The target is a DNA mimic protein DMP19 C-terminal domain-containing protein from Bacteroidota: MEFLPIIEKDKFEGQSDKDWDFIYTILEPYQHAIDEVEDENVILDQLCDDQHTLLIYDALYGQVTNGGFLQLIHNGYGPFVFDPVFIEDLERWSLNATAELLKEANVIYLNHKDYLEEERDLREFSALCKHFKEFEPFDDLFYEMMEDEVSRFRKYIEDHIAEFAKIV

The starting design is a minibinder of 72 residues: MAKEIIEKIREFFSKDFDSDNQLVREWKKLRRYVVEKFPDDEDDEEVEIMDIILSPGDPRASAKALKELLSE

Modelled complex:
Amino acid sequence: MEFLPIIEKDKFEGQSDKDWDFIYTILEPYQHAIDEVEDENVILDQLCDDQHTLLIYDALYGQVTNGGFLQLIHNGYGPFVFDPVFIEDLERWSLNATAELLKEANVIYLNHKDYLEEERDLREFSALCKHFKEFEPFDDLFYEMMEDEVSRFRKYIEDHIAEFAKIV
Amino acid sequence: MAKEIIEKIREFFSKDFDSDNQLVREWKKLRRYVVEKFPDDEDDEEVEIMDIILSPGDPRASAKALKELLSE
Repeated sequence: MEFLPIIEKDKFEGQSDKDWDFIYTILEPYQHAIDEVEDENVILDQLCDDQHTLLIYDALYGQVTNGGFLQLIHNGYGPFVFDPVFIEDLERWSLNATAELLKEANVIYLNHKDYLEEERDLREFSALCKHFKEFEPFDDLFYEMMEDEVSRFRKYIEDHIAEFAKIV
Repeated sequence: MAKEIIEKIREFFSKDFDSDNQLVREWKKLRRYVVEKFPDDEDDEEVEIMDIILSPGDPRASAKALKELLSE
């Protein structure tokens, strides 16, 4: 069974020209469907590769813009974001700068993976944030390029819209 | 302790951001301040603030949740 949300075209009306307004309109039915099931794999197993790339990039962007790569790893996204398949998919979507950034950050992740992925409560994670600074240059680079890269991300979705939603 | 953090969060809300890049940079400054000030003896309100700051999502969503929490 395949998941393909139906989105009414008037959902795009009245929006600003900001790229994330468009992208969230696409993402909303995915997030809603995942929230309605006890096991998110019920939905995730129905997604094509491009739909998975959509969701993983949303997690990457949200986590890094919120608390950097350290938070992204703390919340369990490291294996998805640093997966070579995802990085190759970013290259296919023309997000080459993001792909290169992830390849370089992956060196730090792999060198410290067991330490970074230890279960931590809120206080322990706060302590980690205070002394583990190796991702800060990658966070800063992500922020410098994020507007251009999000524009490329949106363009791929627009050019392949039928893979992400049925517009009615 | 919570008083100082809440004052810093209110200072963040008093700013006007013209771009997502500007908001993200100011959010990172706020997050760094809160993480560095996070006390050993936190109360429930401090835990809720920290949960919002460390939760998944972009800074605009986290800022909105923080604003709603603090307006109560």

The site on the target is mostly helical. It offers nonpolar side chains (L122, F125, Y143, M146), a polar stretch (Q63, T65, N66, Q71), acidic groups (E136, D140, E144, E147) and basic ones (R123, K130, K133). All structures and outcomes here are computed, and none is confirmed by experiment.

Q: The starting design, the first parent sequence, has no reliable placement on the target, so its contacts are unknown. What do D20E and V24I in helix 2, L54Y in helix 3 and R60Q in helix 4 do together?

A: The variant ranks about the same and is equally hard to place, so the mutations are dropped.

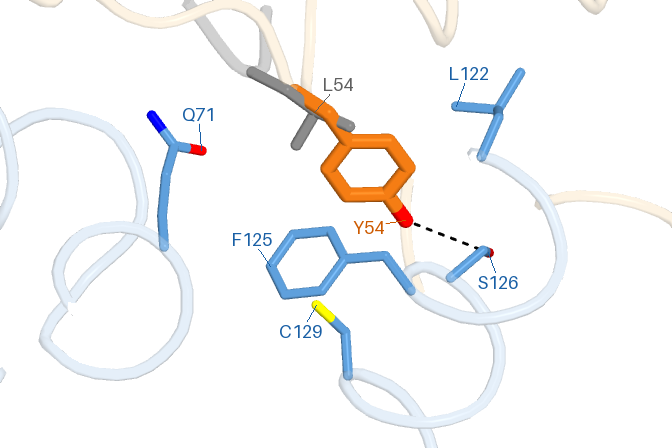
Binder mutation L54Y, with the old side chain gray, the new one orange and target Q71, L122, F125, S126 and C129 blue. Here and below, any dashes link polar atoms that lie close in one sampled model; only those that persist from model to model count as bonds in the text.

Q: What follows when R60E alone reverses a charge in binder helix 4?

A: The ranking hardly moves, and the parent sequence stays. Neither charge yields a dependable pose.

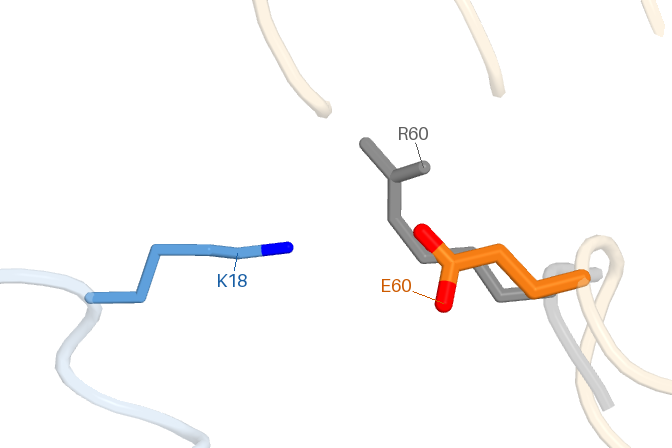
Binder mutation R60E, shown with target K18.

Q: How does the binder fare with E36F in helix 2, F38M and E42Y in the following loop, and R60K?

A: It scores below the parent sequence and is discarded. Two acids become aromatics, but without a settled pose, contacts cannot explain the decline.

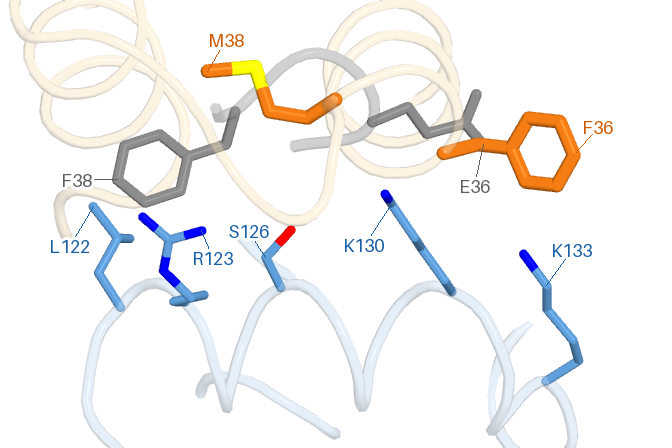
Binder mutations E36F and F38M, with target R123, S126, K130 and K133.

Q: Binder N21, in helix 2, has no assignable contacts. What does N21H do?

A: It makes no real difference and is not kept. With a ring in place of the amide, the binder's position remains uncertain.

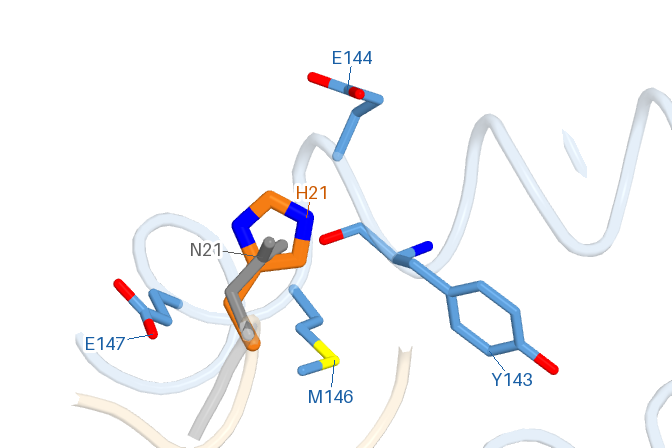
Binder mutation N21H, with target Y143, E144, M146 and E147.

Q: And N21S, at the same position?

A: This design ranks higher and becomes the parent sequence. The binder now has a defined pose, in which S21 hydrogen-bonds to the backbone of target Y143 and uses its own backbone to bond to target E147. A short hydroxyl side chain may allow a close approach that asparagine and histidine do not.

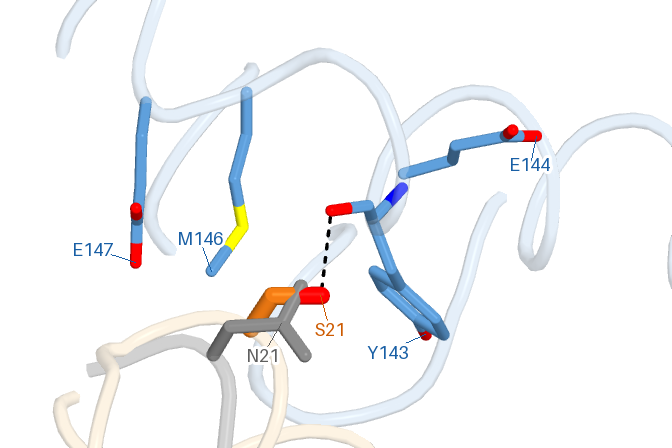
Binder mutation N21S, with target Y143, E144, M146 and E147.

Q: Binder loop residue S19 grazes target E147. What does the extra methyl group of S19T do?

A: The two designs rank about level, so S19 stays. Threonine rests more fully against E147, but nonpolar contact with this charged residue apparently adds little.

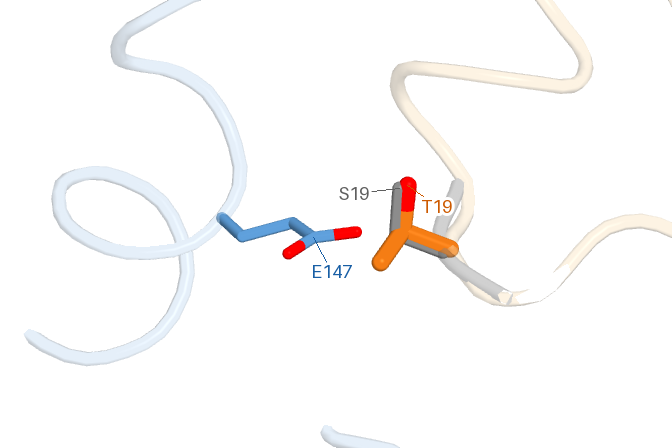
Binder mutation S19T beside target E147.

Q: In binder helix 2, D20 lies against target E147 and bonds to it through the backbone despite their like charges, while V24 nestles against target T65, Y143 and M146. What comes of D20R with V24T?

A: The variant is predicted to bind far worse and is rejected. It loses its defined pose. Arginine might seem to suit E147, but its bulk could disturb the backbone contact, or threonine's hydroxyl could suit the largely nonpolar patch poorly. The trial cannot separate these possibilities.

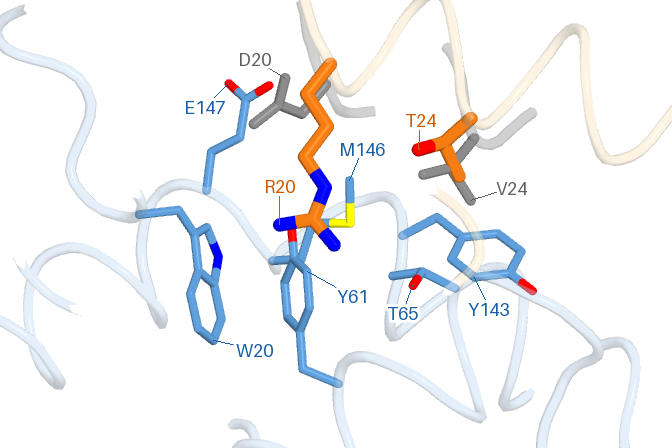
Binder mutations D20R and V24T, laid onto the parent sequence's pose, with target T65, Y143, M146 and E147.

Q: What does V24I do alone, where the binder's valine meets target T65, Y143 and M146?

A: The modelled interface deteriorates, and valine is retained. The pose becomes uncertain, suggesting that there is little room for another carbon. The first trial includes this mutation without a net penalty, but there the binder has no defined pose to lose.

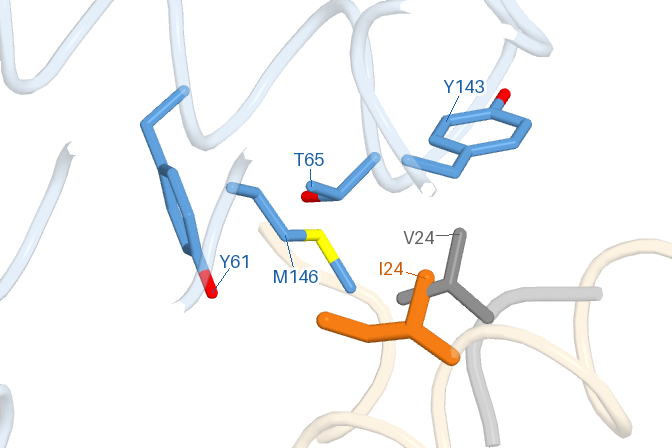
Binder mutation V24I, with target Y61, T65, Y143 and M146.

Q: In helix 2, binder R32 forms a salt bridge with target E136 near K133, and binder V35 leans on target K130. In helix 3, binder V47 brushes target L122. What happens when R32E, V35A and V47T accompany V24I?

A: The design ranks far lower, and none of the mutations is kept. No reliable pose remains. V24I is already costly alone, and placing an acid opposite E136 and trimming the contact with K130 plausibly add to the damage.

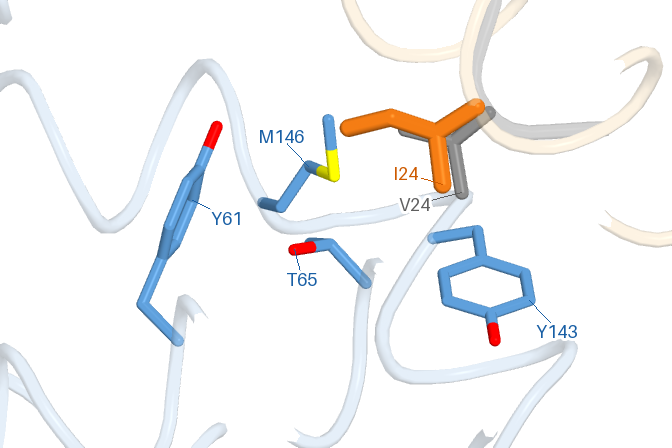
Binder mutation V24I from this combination, with target Y61, T65, Y143 and M146.

Q: Binder R25 in helix 2 lightly touches target D140, Y143 and E144, and the binder's own D40, in a loop, bonds through its backbone to target R123. What is the effect of R25K with D40E?

A: The ranking is essentially unchanged, as is the choice of parent sequence. K25 settles against Y143 and E40 keeps the backbone bond. Both mutations preserve charge, which may be why they are tolerated.

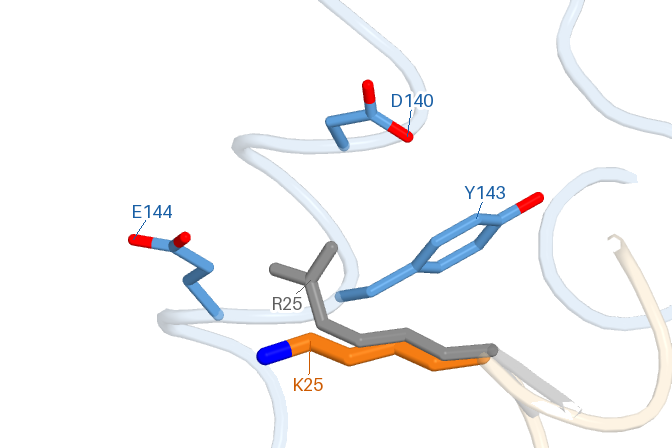
Binder mutation R25K, with target D140, Y143 and E144.

Q: Binder E36 in helix 2 only just reaches target K130. How does E36D compare?

A: It scores alongside the parent sequence and is set aside. The shorter acid makes the same marginal contact.

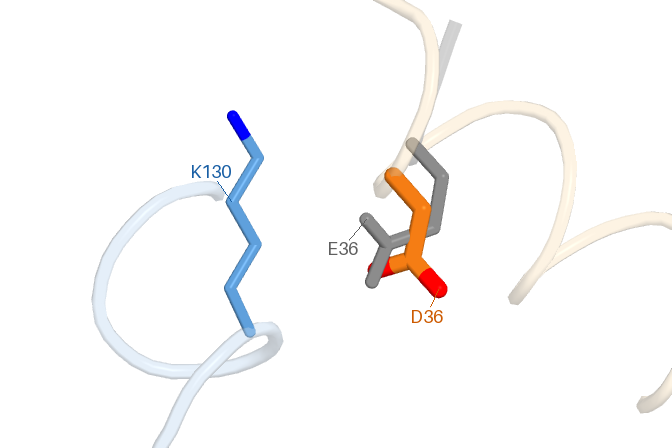
Binder mutation E36D beside target K130.

Q: Binder L54 in helix 3 sits against target L122 and F125. What does L54K do?

A: Predicted binding is worse, so leucine stays. The binder can no longer be placed with confidence, probably because a charged amine is a poor partner for these hydrophobic side chains.

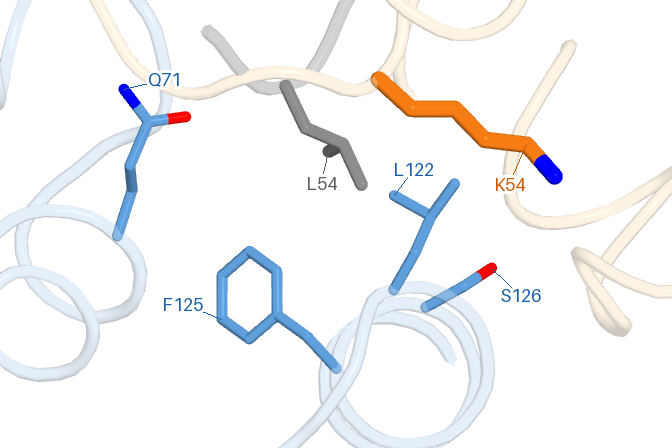
Binder mutation L54K, laid onto the parent sequence's pose, with target Q71, L122, F125 and S126.

Q: Binder V35 contacts target K130. What is the result of V35I?

A: The modelled interface improves, and V35I joins the parent sequence. Isoleucine reaches target C129 as well as K130, so the added carbon seems to fill available space. The same exchange is unfavorable at binder position 24, a reminder that the best size depends on the surroundings.

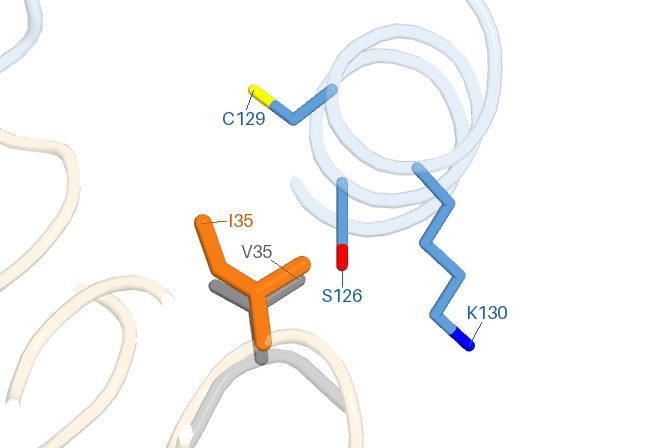
Binder mutation V35I, with target S126, C129 and K130.

Q: Binder P59, at the start of helix 4, rests on target T65. How does P59L fare?

A: It scores above the parent sequence and is carried forward. Leucine contacts both T65 and N66 of the target. Elsewhere, binder W27 gains a hydrogen bond to target N66, and the backbone of binder P56 gains one to target Q63. Replacing the rigid proline may let this whole region seat more closely.

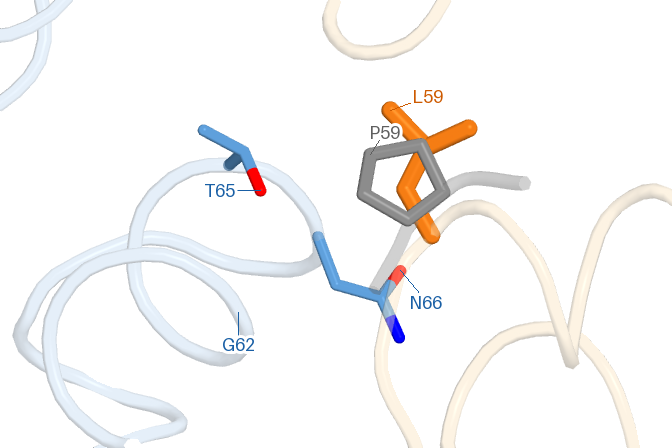
Binder mutation P59L, with target G62, T65 and N66.

Q: Binder D20 now forms a salt bridge with target K18 while staying close to the like charge of target E147. What does D20E change?

A: The ranking holds steady, and aspartate remains. Glutamate keeps the backbone bond to E147, avoids the close like charge and meets target M146, but gives up the salt bridge. The gains and losses may cancel.

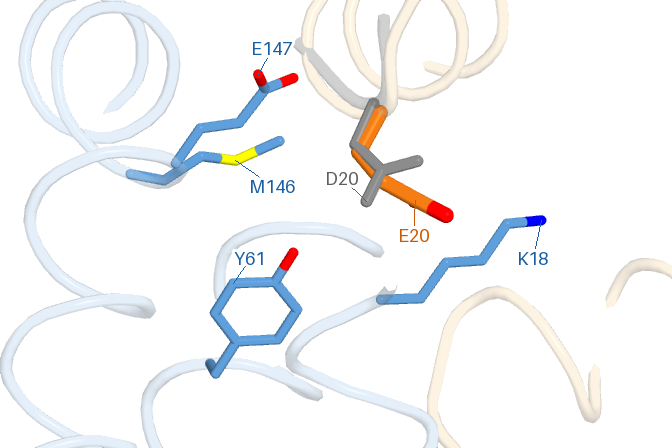
Binder mutation D20E, with target K18, Y61, M146 and E147.

Q: Binder R25 still skims target D140, Y143 and E144. Binder loop residue D58 lies on target G62 and bonds through its backbone to target N66. What do R25F and D58N do together?

A: The pair is predicted to bind better, and both enter the parent sequence. F25 lies firmly against D140, Y143 and E144, while N58 repeats the aspartate's contacts. The ring's broad surface is a plausible cause, although removing the charge at position 58 could also contribute.

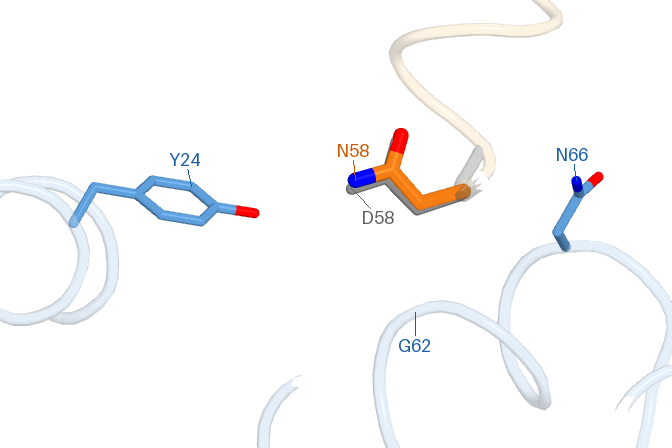
Binder mutation D58N, with target Y24, G62 and N66.

Q: In this parent sequence, binder E36 has glancing contacts with target K130 and K133. What does E36D do here?

A: The result is a near tie, and the mutation is left out. D36 grazes only K130, and binder E42 loses a salt bridge with target R123 at no evident net cost.

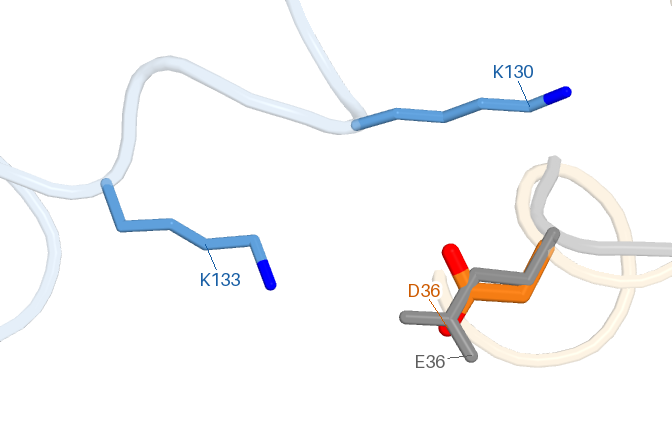
Binder mutation E36D, with target K130 and K133.

Q: Binder I53 in helix 3 makes no consistent contact with the target. What about I53F?

A: It ranks about the same and is not adopted. The ring just reaches target N66 and Q71, while binder L59 loses contact with target T65, perhaps an even trade.

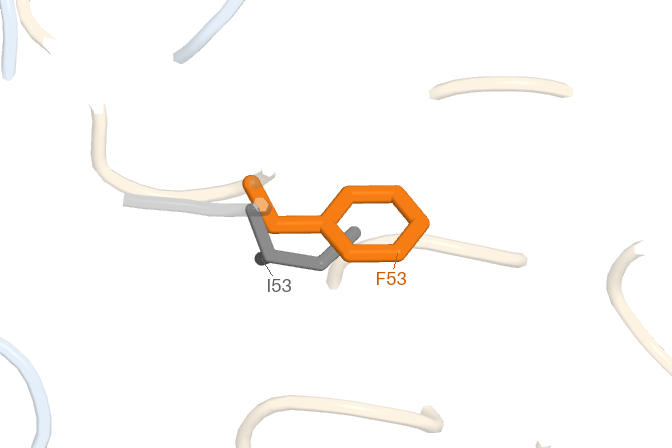
Binder mutation I53F, with no target residue near enough to draw.

Q: Binder loop residues F38 and P39 both brush target R123, and F38 also grazes target K130. What happens when F38N and P39L are combined with E36D and I53F?

A: The design ranks higher, and all four mutations are kept. N38 hydrogen-bonds to target K130, L39 has no steady contact, and D36 and F53 lightly touch target K130 and Q71, respectively. Binder S19 gains a hydrogen bond to target E147. Meanwhile, binder R31 loses its bond to target Q71, and binder D40 and E42 lose theirs to target R123. Since E36D and I53F are each neutral alone, the loop mutations are the likelier cause, but neither is isolated and the effect may need the combination.

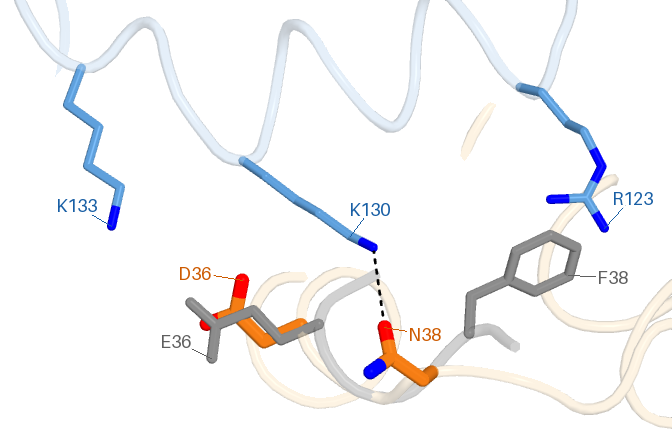
Binder mutations F38N and E36D, with target R123, K130 and K133.

This last design is the best overall, ranking far above the start with a confidently predicted interface. It carries N21S, R25F, V35I, E36D, F38N, P39L, I53F, D58N and P59L: MAKEIIEKIREFFSKDFDSDSQLVFEWKKLRRYVIDKNLDDEDDEEVEIMDIFLSPGNLRASAKALKELLSE

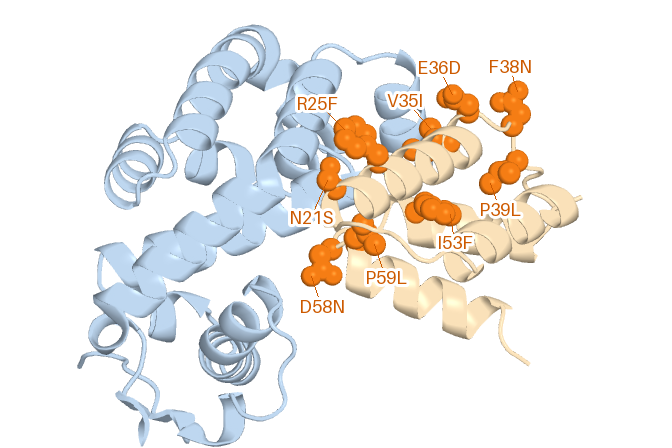
The final complex, with the target pale blue, the binder pale orange and side chains that differ from the start as orange spheres.

The predictions favor a binder whose helix 2 fits closely against target Y143, M146 and E147. That calls for a small hydrogen-bonding serine at binder position 21 and valine at 24, with phenylalanine at 25 supported as part of a pair. Further along, binder K28 and R32 pair with target D140 and E136, isoleucine at 35 covers target C129 and K130, and asparagine at 38 offers K130 a polar partner.

Elsewhere, the models favor leucine at binder position 54 against target L122 and F125, and leucine at 59 against target N66, which also hydrogen-bonds with binder W27, S62 and the backbone of G57 and N58. They disfavor extra bulk at 24 and lysine at 54. Arginine at 20, threonine at 24 and an acid at 32 also deserve caution, although each appears only alongside other mutations.